# Interface mutations in a minibinder for a Trebonia universal stress protein

The target is a universal stress protein from Trebonia sp.

Target sequence: MSTDMPATGDVHLVVGYDGSPPATRALDAAVRLLHGRTGSIEVVYIAHLPAVDMLSADAIAGVEDSFDEVSRDLQAQVRDQLRGREDRWVFARGDGAVPDVLIATAARLRDTHPGDTVAIMVGSSSQAMHRVVGSVAVSLARHADVPIMIVP

Starting binder sequence: MTLREFLRERGLDPSFKVAASRDEARVYVFQLIAEFWREEYDPEDSFLVLERTADGLVAEILDDDLRVLLRVDADITEDEDGDVDVDLDIEE

The two are predicted to dock like this:
Amino acid sequence: MSTDMPATGDVHLVVGYDGSPPATRALDAAVRLLHGRTGSIEVVYIAHLPAVDMLSADAIAGVEDSFDEVSRDLQAQVRDQLRGREDRWVFARGDGAVPDVLIATAARLRDTHPGDTVAIMVGSSSQAMHRVVGSVAVSLARHADVPIMIVP
Amino acid sequence: MTLREFLRERGLDPSFKVAASRDEARVYVFQLIAEFWREEYDPEDSFLVLERTADGLVAEILDDDLRVLLRVDADITEDEDGDVDVDLDIEE
């Protein structure tokens, strides 16, 4: 457990991105949070493959082509949204369950940037019936070892 | 309204028991603070930050300058009878 927040350390923000309104709001908030600070935004598209031993080689190739196309489209959306800040963000693809990928990404950044602040940013649902926050945020609350920042 | 008033409307005092695991109690506290945040703060001017701790959970509401507007330090413990006690230390 950290006993102090760094006064002058960099801030690294992990954002899961699928082009949805919550992900877009999380990117906007990440930009606002980094205003006047040094640090980075790691934007992660999470691809989820079906069990490959149940698919033909042609079906697997089709799924990978689709992921590549979606990844390119999402990266273009992020580039447009983050115009003028191209040196502050990276775009990456992760595979697996969304909260697992986000937690692993944050752990890597913490390990490679000692003394810096690492946080995961997630959008909240304003339209959910009984829940203020989505299932990704709940899973992160159970399992993440870095701060989780919730954006409306 | 204040967080203490929000809790009172829901029949809760800052010290309460939960018939659940410690992890489920963390989630419950998180969701409760998130509800309060969404009702009482301007989303364009604030962030909700959550961090798991060894003893429970810290939740903070920050403004856009990262100044703390509300801090909740939740101590979440199991007693000998298997109940989970939640004790909220609220700083506004």

All structures and binding outcomes here are computational predictions, with no measurements behind them.

## Helix 2, strand 2 and nearby loops

The first variant introduces V27M and L66Q into the starting binder, the initial parent sequence. Binder Val27, in helix 2, rests against target Val138 and Arg142, and loop residue Leu66 against target Leu33 and Arg37. Predicted affinity decreases, and neither mutation is kept. The binder docks differently, with Met27 on target Val11, Leu33 and Arg37, and Gln66 on target Val138. The positions have roughly traded partners, perhaps because methionine suits the surface around target Leu33 better than polar glutamine does.

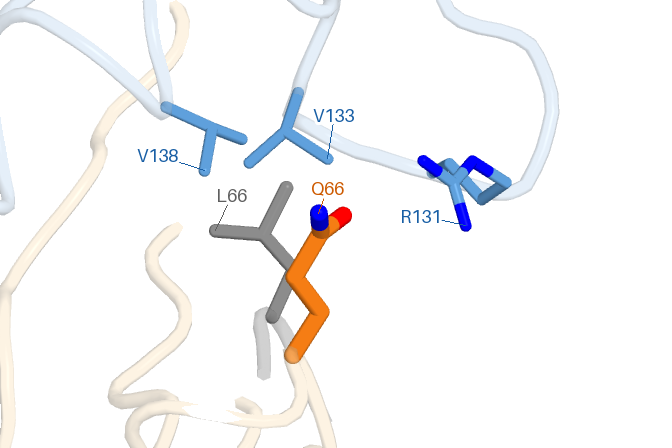
L66Q near target Arg131, Val133 and Val138, with the earlier binder overlaid on the new pose (old side chain gray, new side chain orange, target residues blue). Dashes in these pictures mark polar contacts in a single prediction; the discussion ignores those that don't recur across predictions.

F30Q and L50S alter binder Phe30, which lies on target Val133, Ala137, Ala141 and Ile150, and Leu50 of strand 2, whose backbone hydrogen-bonds to that of target Ile148. Predicted affinity decreases sharply, so the parent sequence stands. No reliable binding arrangement emerges. Polar side chains probably cover this hydrophobic surface poorly, although the effects of the two mutations cannot be separated.

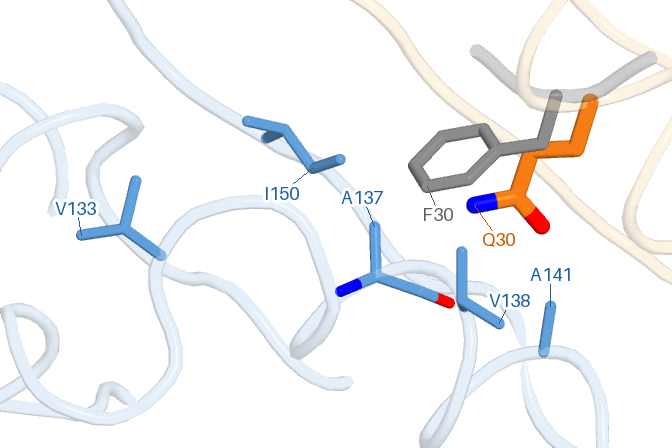
F30Q with target Val133, Ala137, Val138, Ala141 and Ile150.

P43A and S46V fall in the binder loop before strand 2, where Pro43 packs against target Pro152 and Ser46 only grazes it. Predicted affinity increases, and this variant becomes the parent sequence. Ala43 has no persistent contact, Val46 still grazes target Pro152, and binder Arg38 loses its hydrogen bond to the backbone of target Ser125. These contacts do not explain the gain, which may arise from the loop's own conformation.

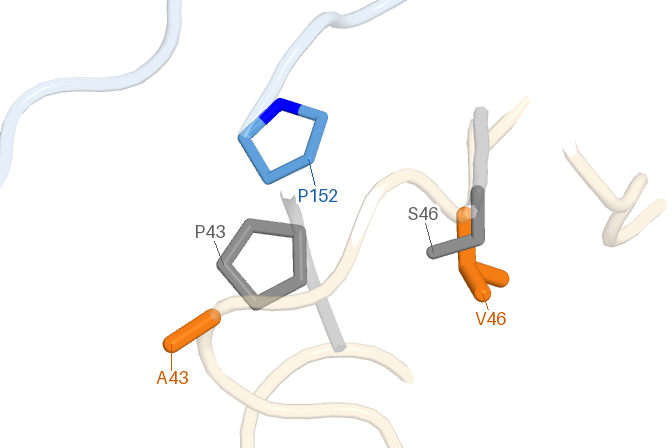
P43A and S46V beside target Pro152.

The next variant pairs F30Y with R71N. Binder Phe30 now covers target Ala137, Val138, Ala141 and Ile150, while Arg71, in binder strand 4, forms a salt bridge with target Asp4. Predicted affinity is essentially unchanged, and the variant is set aside. Tyr30 keeps the ring's contacts and adds target Val133, whereas Asn71 has no stable partner. The patch seems to accept either ring, and the salt bridge appears dispensable.

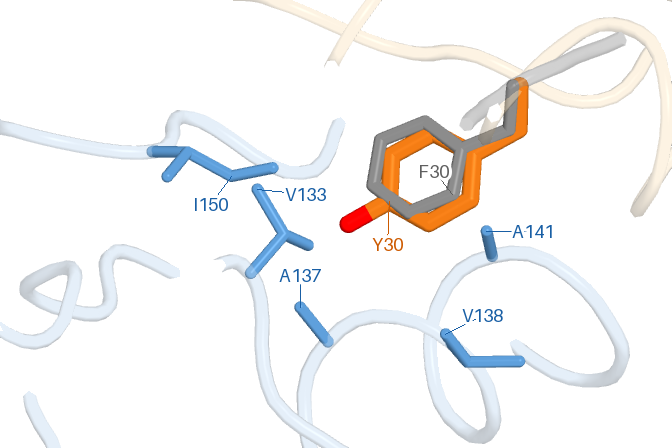
F30Y among target Val133, Ala137, Val138, Ala141 and Ile150.

F30L, F47R and V49L together alter that ring and binder strand 2, where Phe47 contacts target Ala29, Met149, Val151 and Pro152, and Val49 contacts target Met149. With predicted affinity about the same, the parent sequence is retained. Leu30 meets target Val133 and Val138, and Leu49 meets target Met1 and Met149. Arg47 lies against target Met149 and Val151 despite the nearby positive charge of target Arg32, so its aliphatic stem may partly replace the ring.

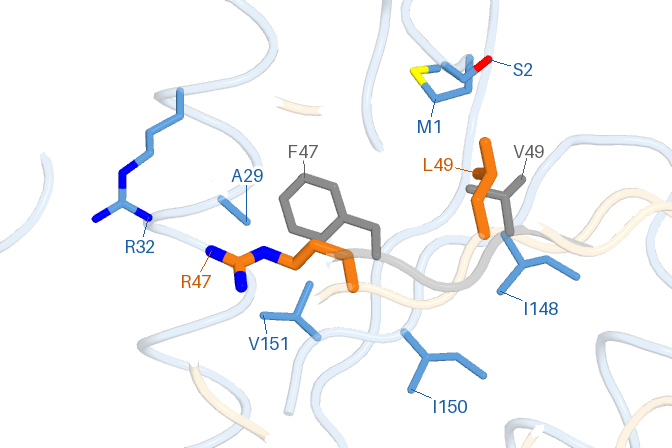
F47R and V49L with target residues including Met1, Ala29, Arg32 and Val151.

E24I and L50Q replace binder Glu24, which lightly brushes target Arg142, and Leu50, the backbone partner of target Ile148. A large decrease in predicted affinity follows, and both are discarded. The binder shifts: Gln50 rests on target Pro147 without the backbone hydrogen bond, and binder Phe47 leaves target Met149, Val151 and Pro152. New contacts, including a salt bridge from binder Asp23 to target Arg142, do not compensate. Together with L50S, this suggests that a polar side chain at position 50 unsettles the strand pairing, though neither mutation occurs alone.

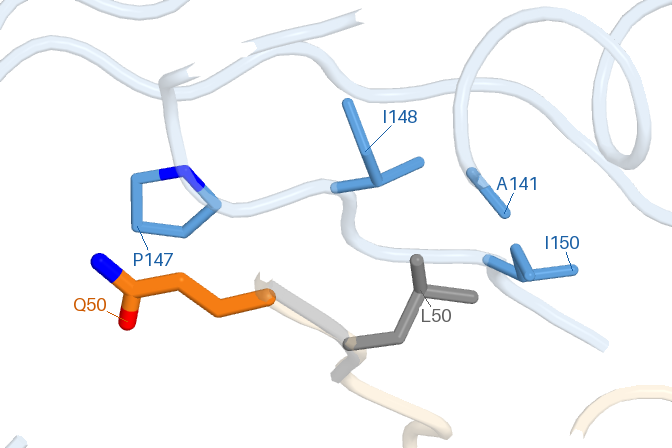
L50Q near target Ala141, Pro147, Ile148 and Ile150.

Further along binder strand 2, E51R and R52T change Glu51, which contacts target Pro147, and Arg52, which forms a salt bridge with target Asp145 and a hydrogen bond to the backbone of target Arg142. Predicted affinity holds roughly steady, and the pair is not adopted. Arg51 touches target Thr3 and Pro147, and Thr52 hydrogen-bonds to the backbone of target Ala141. These interactions may offset the lost salt bridge.

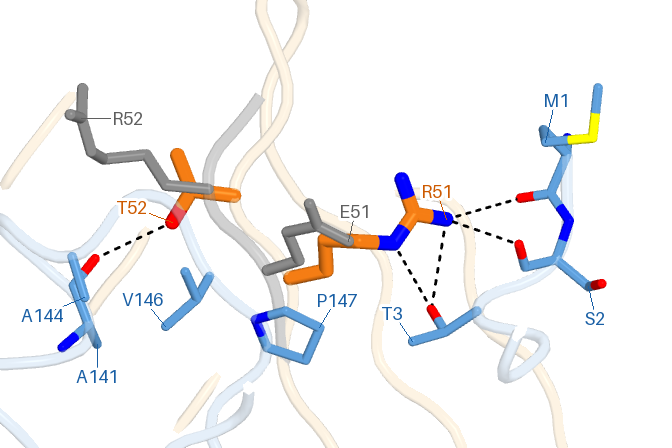
E51R and R52T with target residues including Thr3, Ala141 and Pro147.

## The strand 2 edge and its flanking contacts

S21D, F47L and V84A are introduced together. Binder Ser21, in a loop, and Val84, in strand 5, have no persistent target contact, while Phe47 sits against target Ala29, Met149, Val151 and Pro152. Predicted affinity increases, and all three enter the parent sequence. Leu47 retains only target Val151, Asp21 and Ala84 find no stable partners, and binder Glu24 gains a salt bridge with target Arg142. That bridge may contribute, but the gain cannot be assigned to any one mutation.

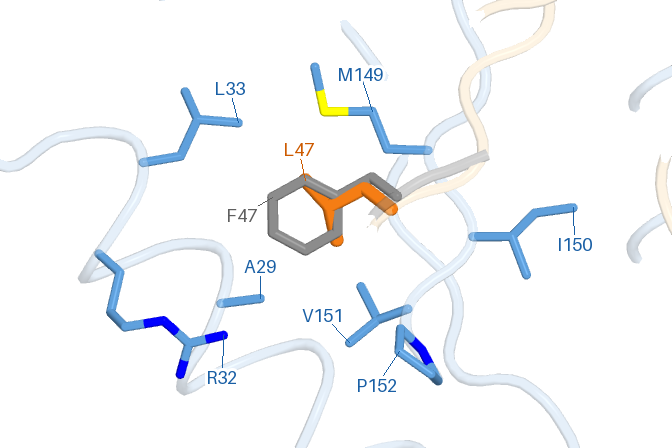
F47L with target residues including Ala29, Met149, Val151 and Pro152.

L47F and D65F place rings at binder Leu47, which touches target Val151, and at Asp65, a binder loop residue without a regular partner. Predicted affinity decreases greatly, leaving the parent sequence as it is. In a shifted pose, Phe47 contacts target Ala29, Leu33, Met121, Met149 and Val151, while Phe65 hardly reaches target Arg37. Binder Glu24 loses its salt bridge as Asp23 takes up target Arg142, and binder Arg38 approaches the like-charged target Arg25. Since earlier parent sequences accommodate Phe47, D65F is the likelier cause.

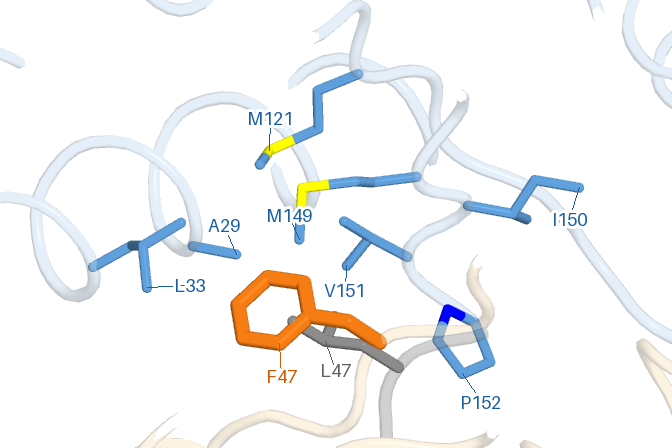
L47F with target residues including Ala29, Leu33, Met121 and Met149.

Another variant combines E24R, L50M and R52E. Binder Glu24 and Arg52 form salt bridges with target Arg142 and Asp145, respectively, and Leu50 touches target Ala141 while pairing with target Ile148. Predicted affinity decreases steeply, and nothing is carried forward. The binder takes a different pose, in which Arg24 skims target His35, Glu52 bridges to target Arg32, and Met50 contacts target Pro147 and Met149 with backbone bonds to Ile148 and Ile150. The charge reversals would oppose their former partners and plausibly drive the move, although Met50 may also contribute.

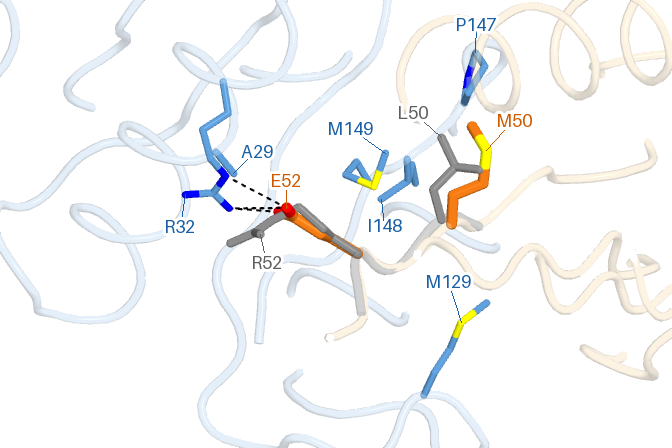
R52E and L50M near target Arg32, Pro147, Ile148 and Met149, with the earlier binder overlaid on the new pose.

L47F is next paired with L66F. Binder Leu47 touches target Val151, and Leu66 makes only glancing contact with target Leu33 and Arg37. Predicted affinity increases, making this the new parent sequence. Phe47 again covers target Ala29, Met149, Val151 and Pro152. Phe66 nestles against target Thr3, Arg32, Leu33 and Met149, and the backbones of binder Phe66 and Asp64 hydrogen-bond to target Thr3 and Arg32, respectively. The larger side chain at position 66 probably anchors a loosely engaged loop, and the rings may cooperate around target Met149.

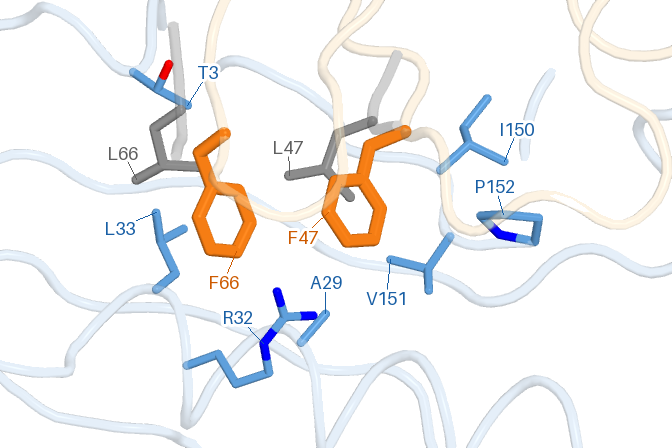
L47F and L66F with target residues including Thr3, Ala29, Arg32, Leu33 and Val151.

## The helical face and neighboring strands

E24D, E35I and R38Q all lie in binder helix 2, where Glu24 bridges to target Arg142, Glu35 has no lasting contact, and Arg38 leans on target Ser126. Predicted affinity shows little change, so the parent sequence remains. Asp24 preserves the salt bridge, Ile35 stays unengaged, and Gln38 contacts target Arg131 and hydrogen-bonds to its backbone. The variant appears to exchange contacts for others of similar value.

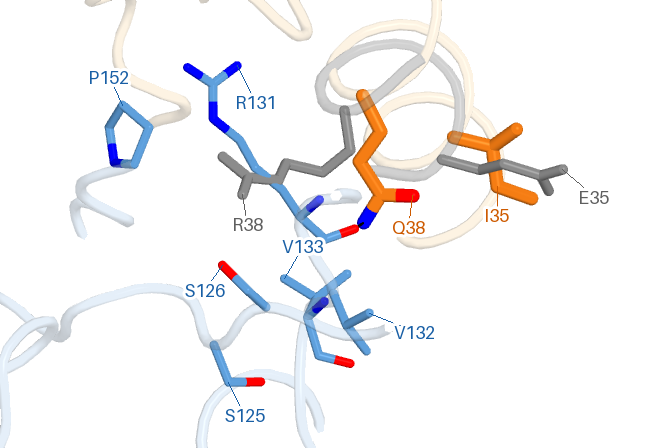
R38Q and E35I with target residues including Ser125, Ser126 and Arg131.

L50F and E60L modify binder Leu50, paired with target Ile148, and Glu60 of strand 3, which lightly touches target Met1 and Ser2. Predicted affinity is comparable to that of the parent sequence, which is kept. Phe50 maintains the backbone bond and lies against target Leu140, Ala141, Ile148 and Ile150, while Leu60 only brushes target Met1. The site seems to have room for a hydrophobic ring, but the added packing brings no evident net benefit.

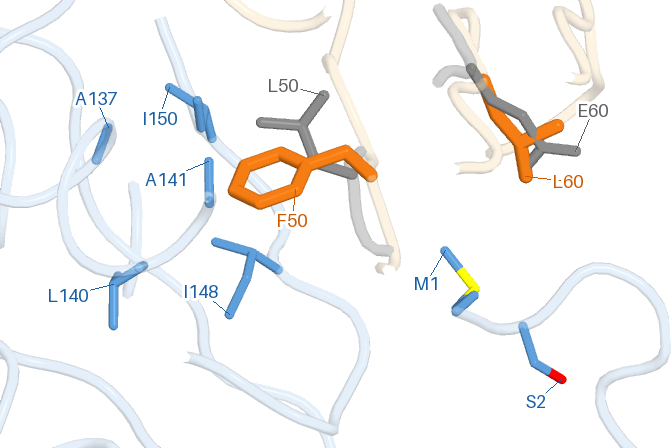
L50F and E60L with target residues including Met1, Leu140, Ala141, Ile148 and Ile150.

V46A and F47L shorten binder Val46, which grazes target Pro152, and Phe47, which spans target Ala29, Met149, Val151 and Pro152. There is no appreciable change in predicted affinity, and neither mutation is retained. Ala46 still grazes target Pro152, Leu47 makes only faint contacts from target Met149 to Pro152, and binder Arg52 gains a hydrogen bond to the backbone of target Ala144. The ring at position 47 thus seems optional, which points to L66F as the likelier source of the earlier gain.

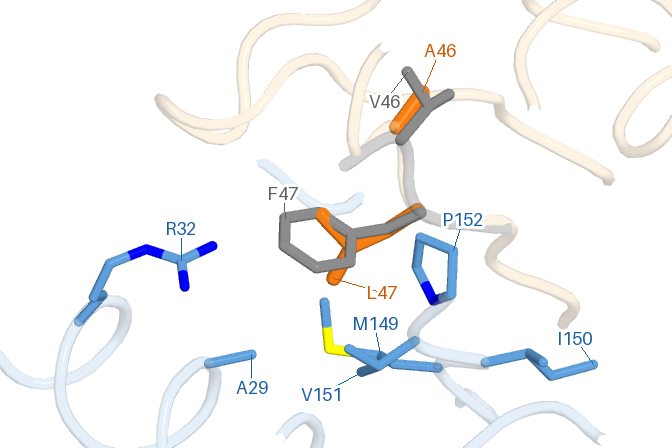
F47L and V46A with target residues including Ala29, Met149, Val151 and Pro152.

D23E and E24L concern the binder acids near target Arg142, which Asp23 scarcely touches and Glu24 holds in a salt bridge. Predicted affinity stays about level, and the parent sequence is unaltered. Glu23 and Leu24 each make only marginal contact with that arginine. The bridge probably adds little, as is common for ion pairs that compete with water.

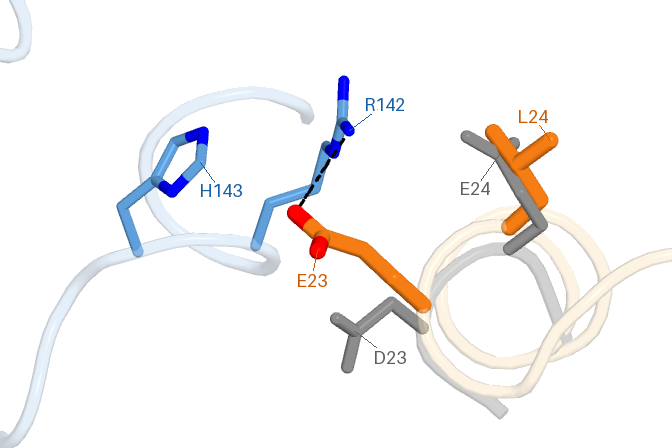
D23E and E24L beside target Arg142 and His143.

F30R is combined with D64E and D65T. Binder Phe30 covers target Val133, Ala137, Val138, Ala141 and Ile150, the Asp64 backbone bonds to target Arg32, and Asp65 has no regular partner. Predicted affinity remains much the same, and the variant is not taken forward. Arg30 lies against target Ala141 and Arg142 despite the like charge, Glu64 keeps the backbone bond, and Thr65 stays unengaged. Binder Glu24 loses its salt bridge, Trp37 its contact with target Pro152, and Phe66 its hydrogen bond to target Thr3. The contacts do not explain why these losses are tolerated.

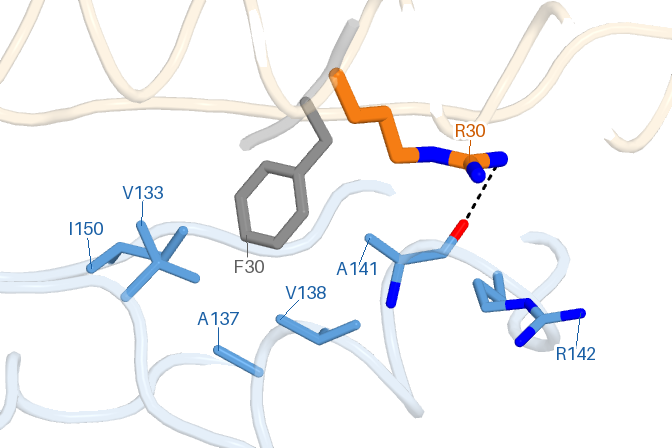
F30R with target residues including Val133, Ala141, Arg142 and Ile150.

W37F, E51R and L62M change binder Trp37, which rests on target Ile150 and Pro152, Glu51, which contacts target Pro147, and Leu62, which just reaches target Met149. Predicted affinity decreases, and the mutations are dropped. Phe37 keeps only target Pro152, Arg51 forms a salt bridge with target Asp4, and Met62 skims target Ser2 and Met5. Binder Phe66 picks up target Met5 and Arg37, but the backbone hydrogen bonds of binder Asp64 and Phe66 disappear. Because E51R is tolerated alongside R52T, the smaller ring at position 37 or a disturbance of the loop by Met62 is the more plausible cause.

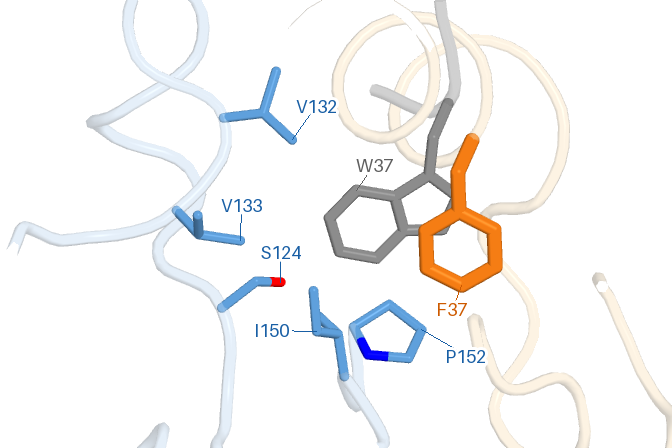
W37F with target Ser124, Val132, Val133, Ile150 and Pro152.

## The interface as a whole

The best design carries S21D, P43A, S46V, L66F and V84A, with position 47 returned to phenylalanine. Its predicted affinity is far higher than that of the starting binder, and its interface is modelled with confidence.

Final binder sequence: MTLREFLRERGLDPSFKVAADRDEARVYVFQLIAEFWREEYDAEDVFLVLERTADGLVAEILDDDFRVLLRVDADITEDEDGDADVDLDIEE

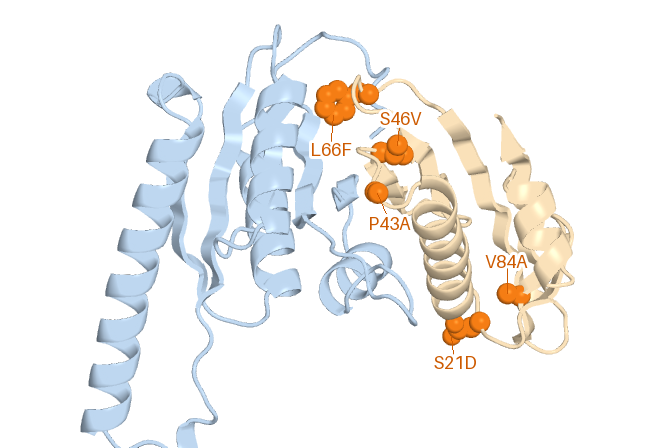
The final complex, with the target in pale blue, the binder in pale orange and side chains that differ from the start as orange spheres.

The predictions favor a binder whose strand 2 pairs with the target, through backbone hydrogen bonds from Leu48 and Leu50 to target Ile150 and Ile148. Binder position 50 accommodates leucine or phenylalanine. Hydrophobic packing surrounds this pairing, with binder Val49 on target Met149, Trp37 on target Ile150 and Pro152, and Phe66 against target Leu33 and Met149. In the binder loop before strand 2, Ala43 and Val46 are favored as a pair.

Binder Phe30 and Phe47 cover broad surfaces, yet variants with leucine or arginine at either position can maintain predicted affinity, and individual salt bridges appear replaceable. The predictions disfavor variants with polar residues at binder positions 50 or 66, reversed charges at both 24 and 52, phenylalanine at 65, or a smaller ring at 37 combined with methionine at 62. Each of these cautions is inferred from mutations made in combination, and the largest decreases in predicted affinity all accompany a binding pose that moves or can no longer be placed reliably.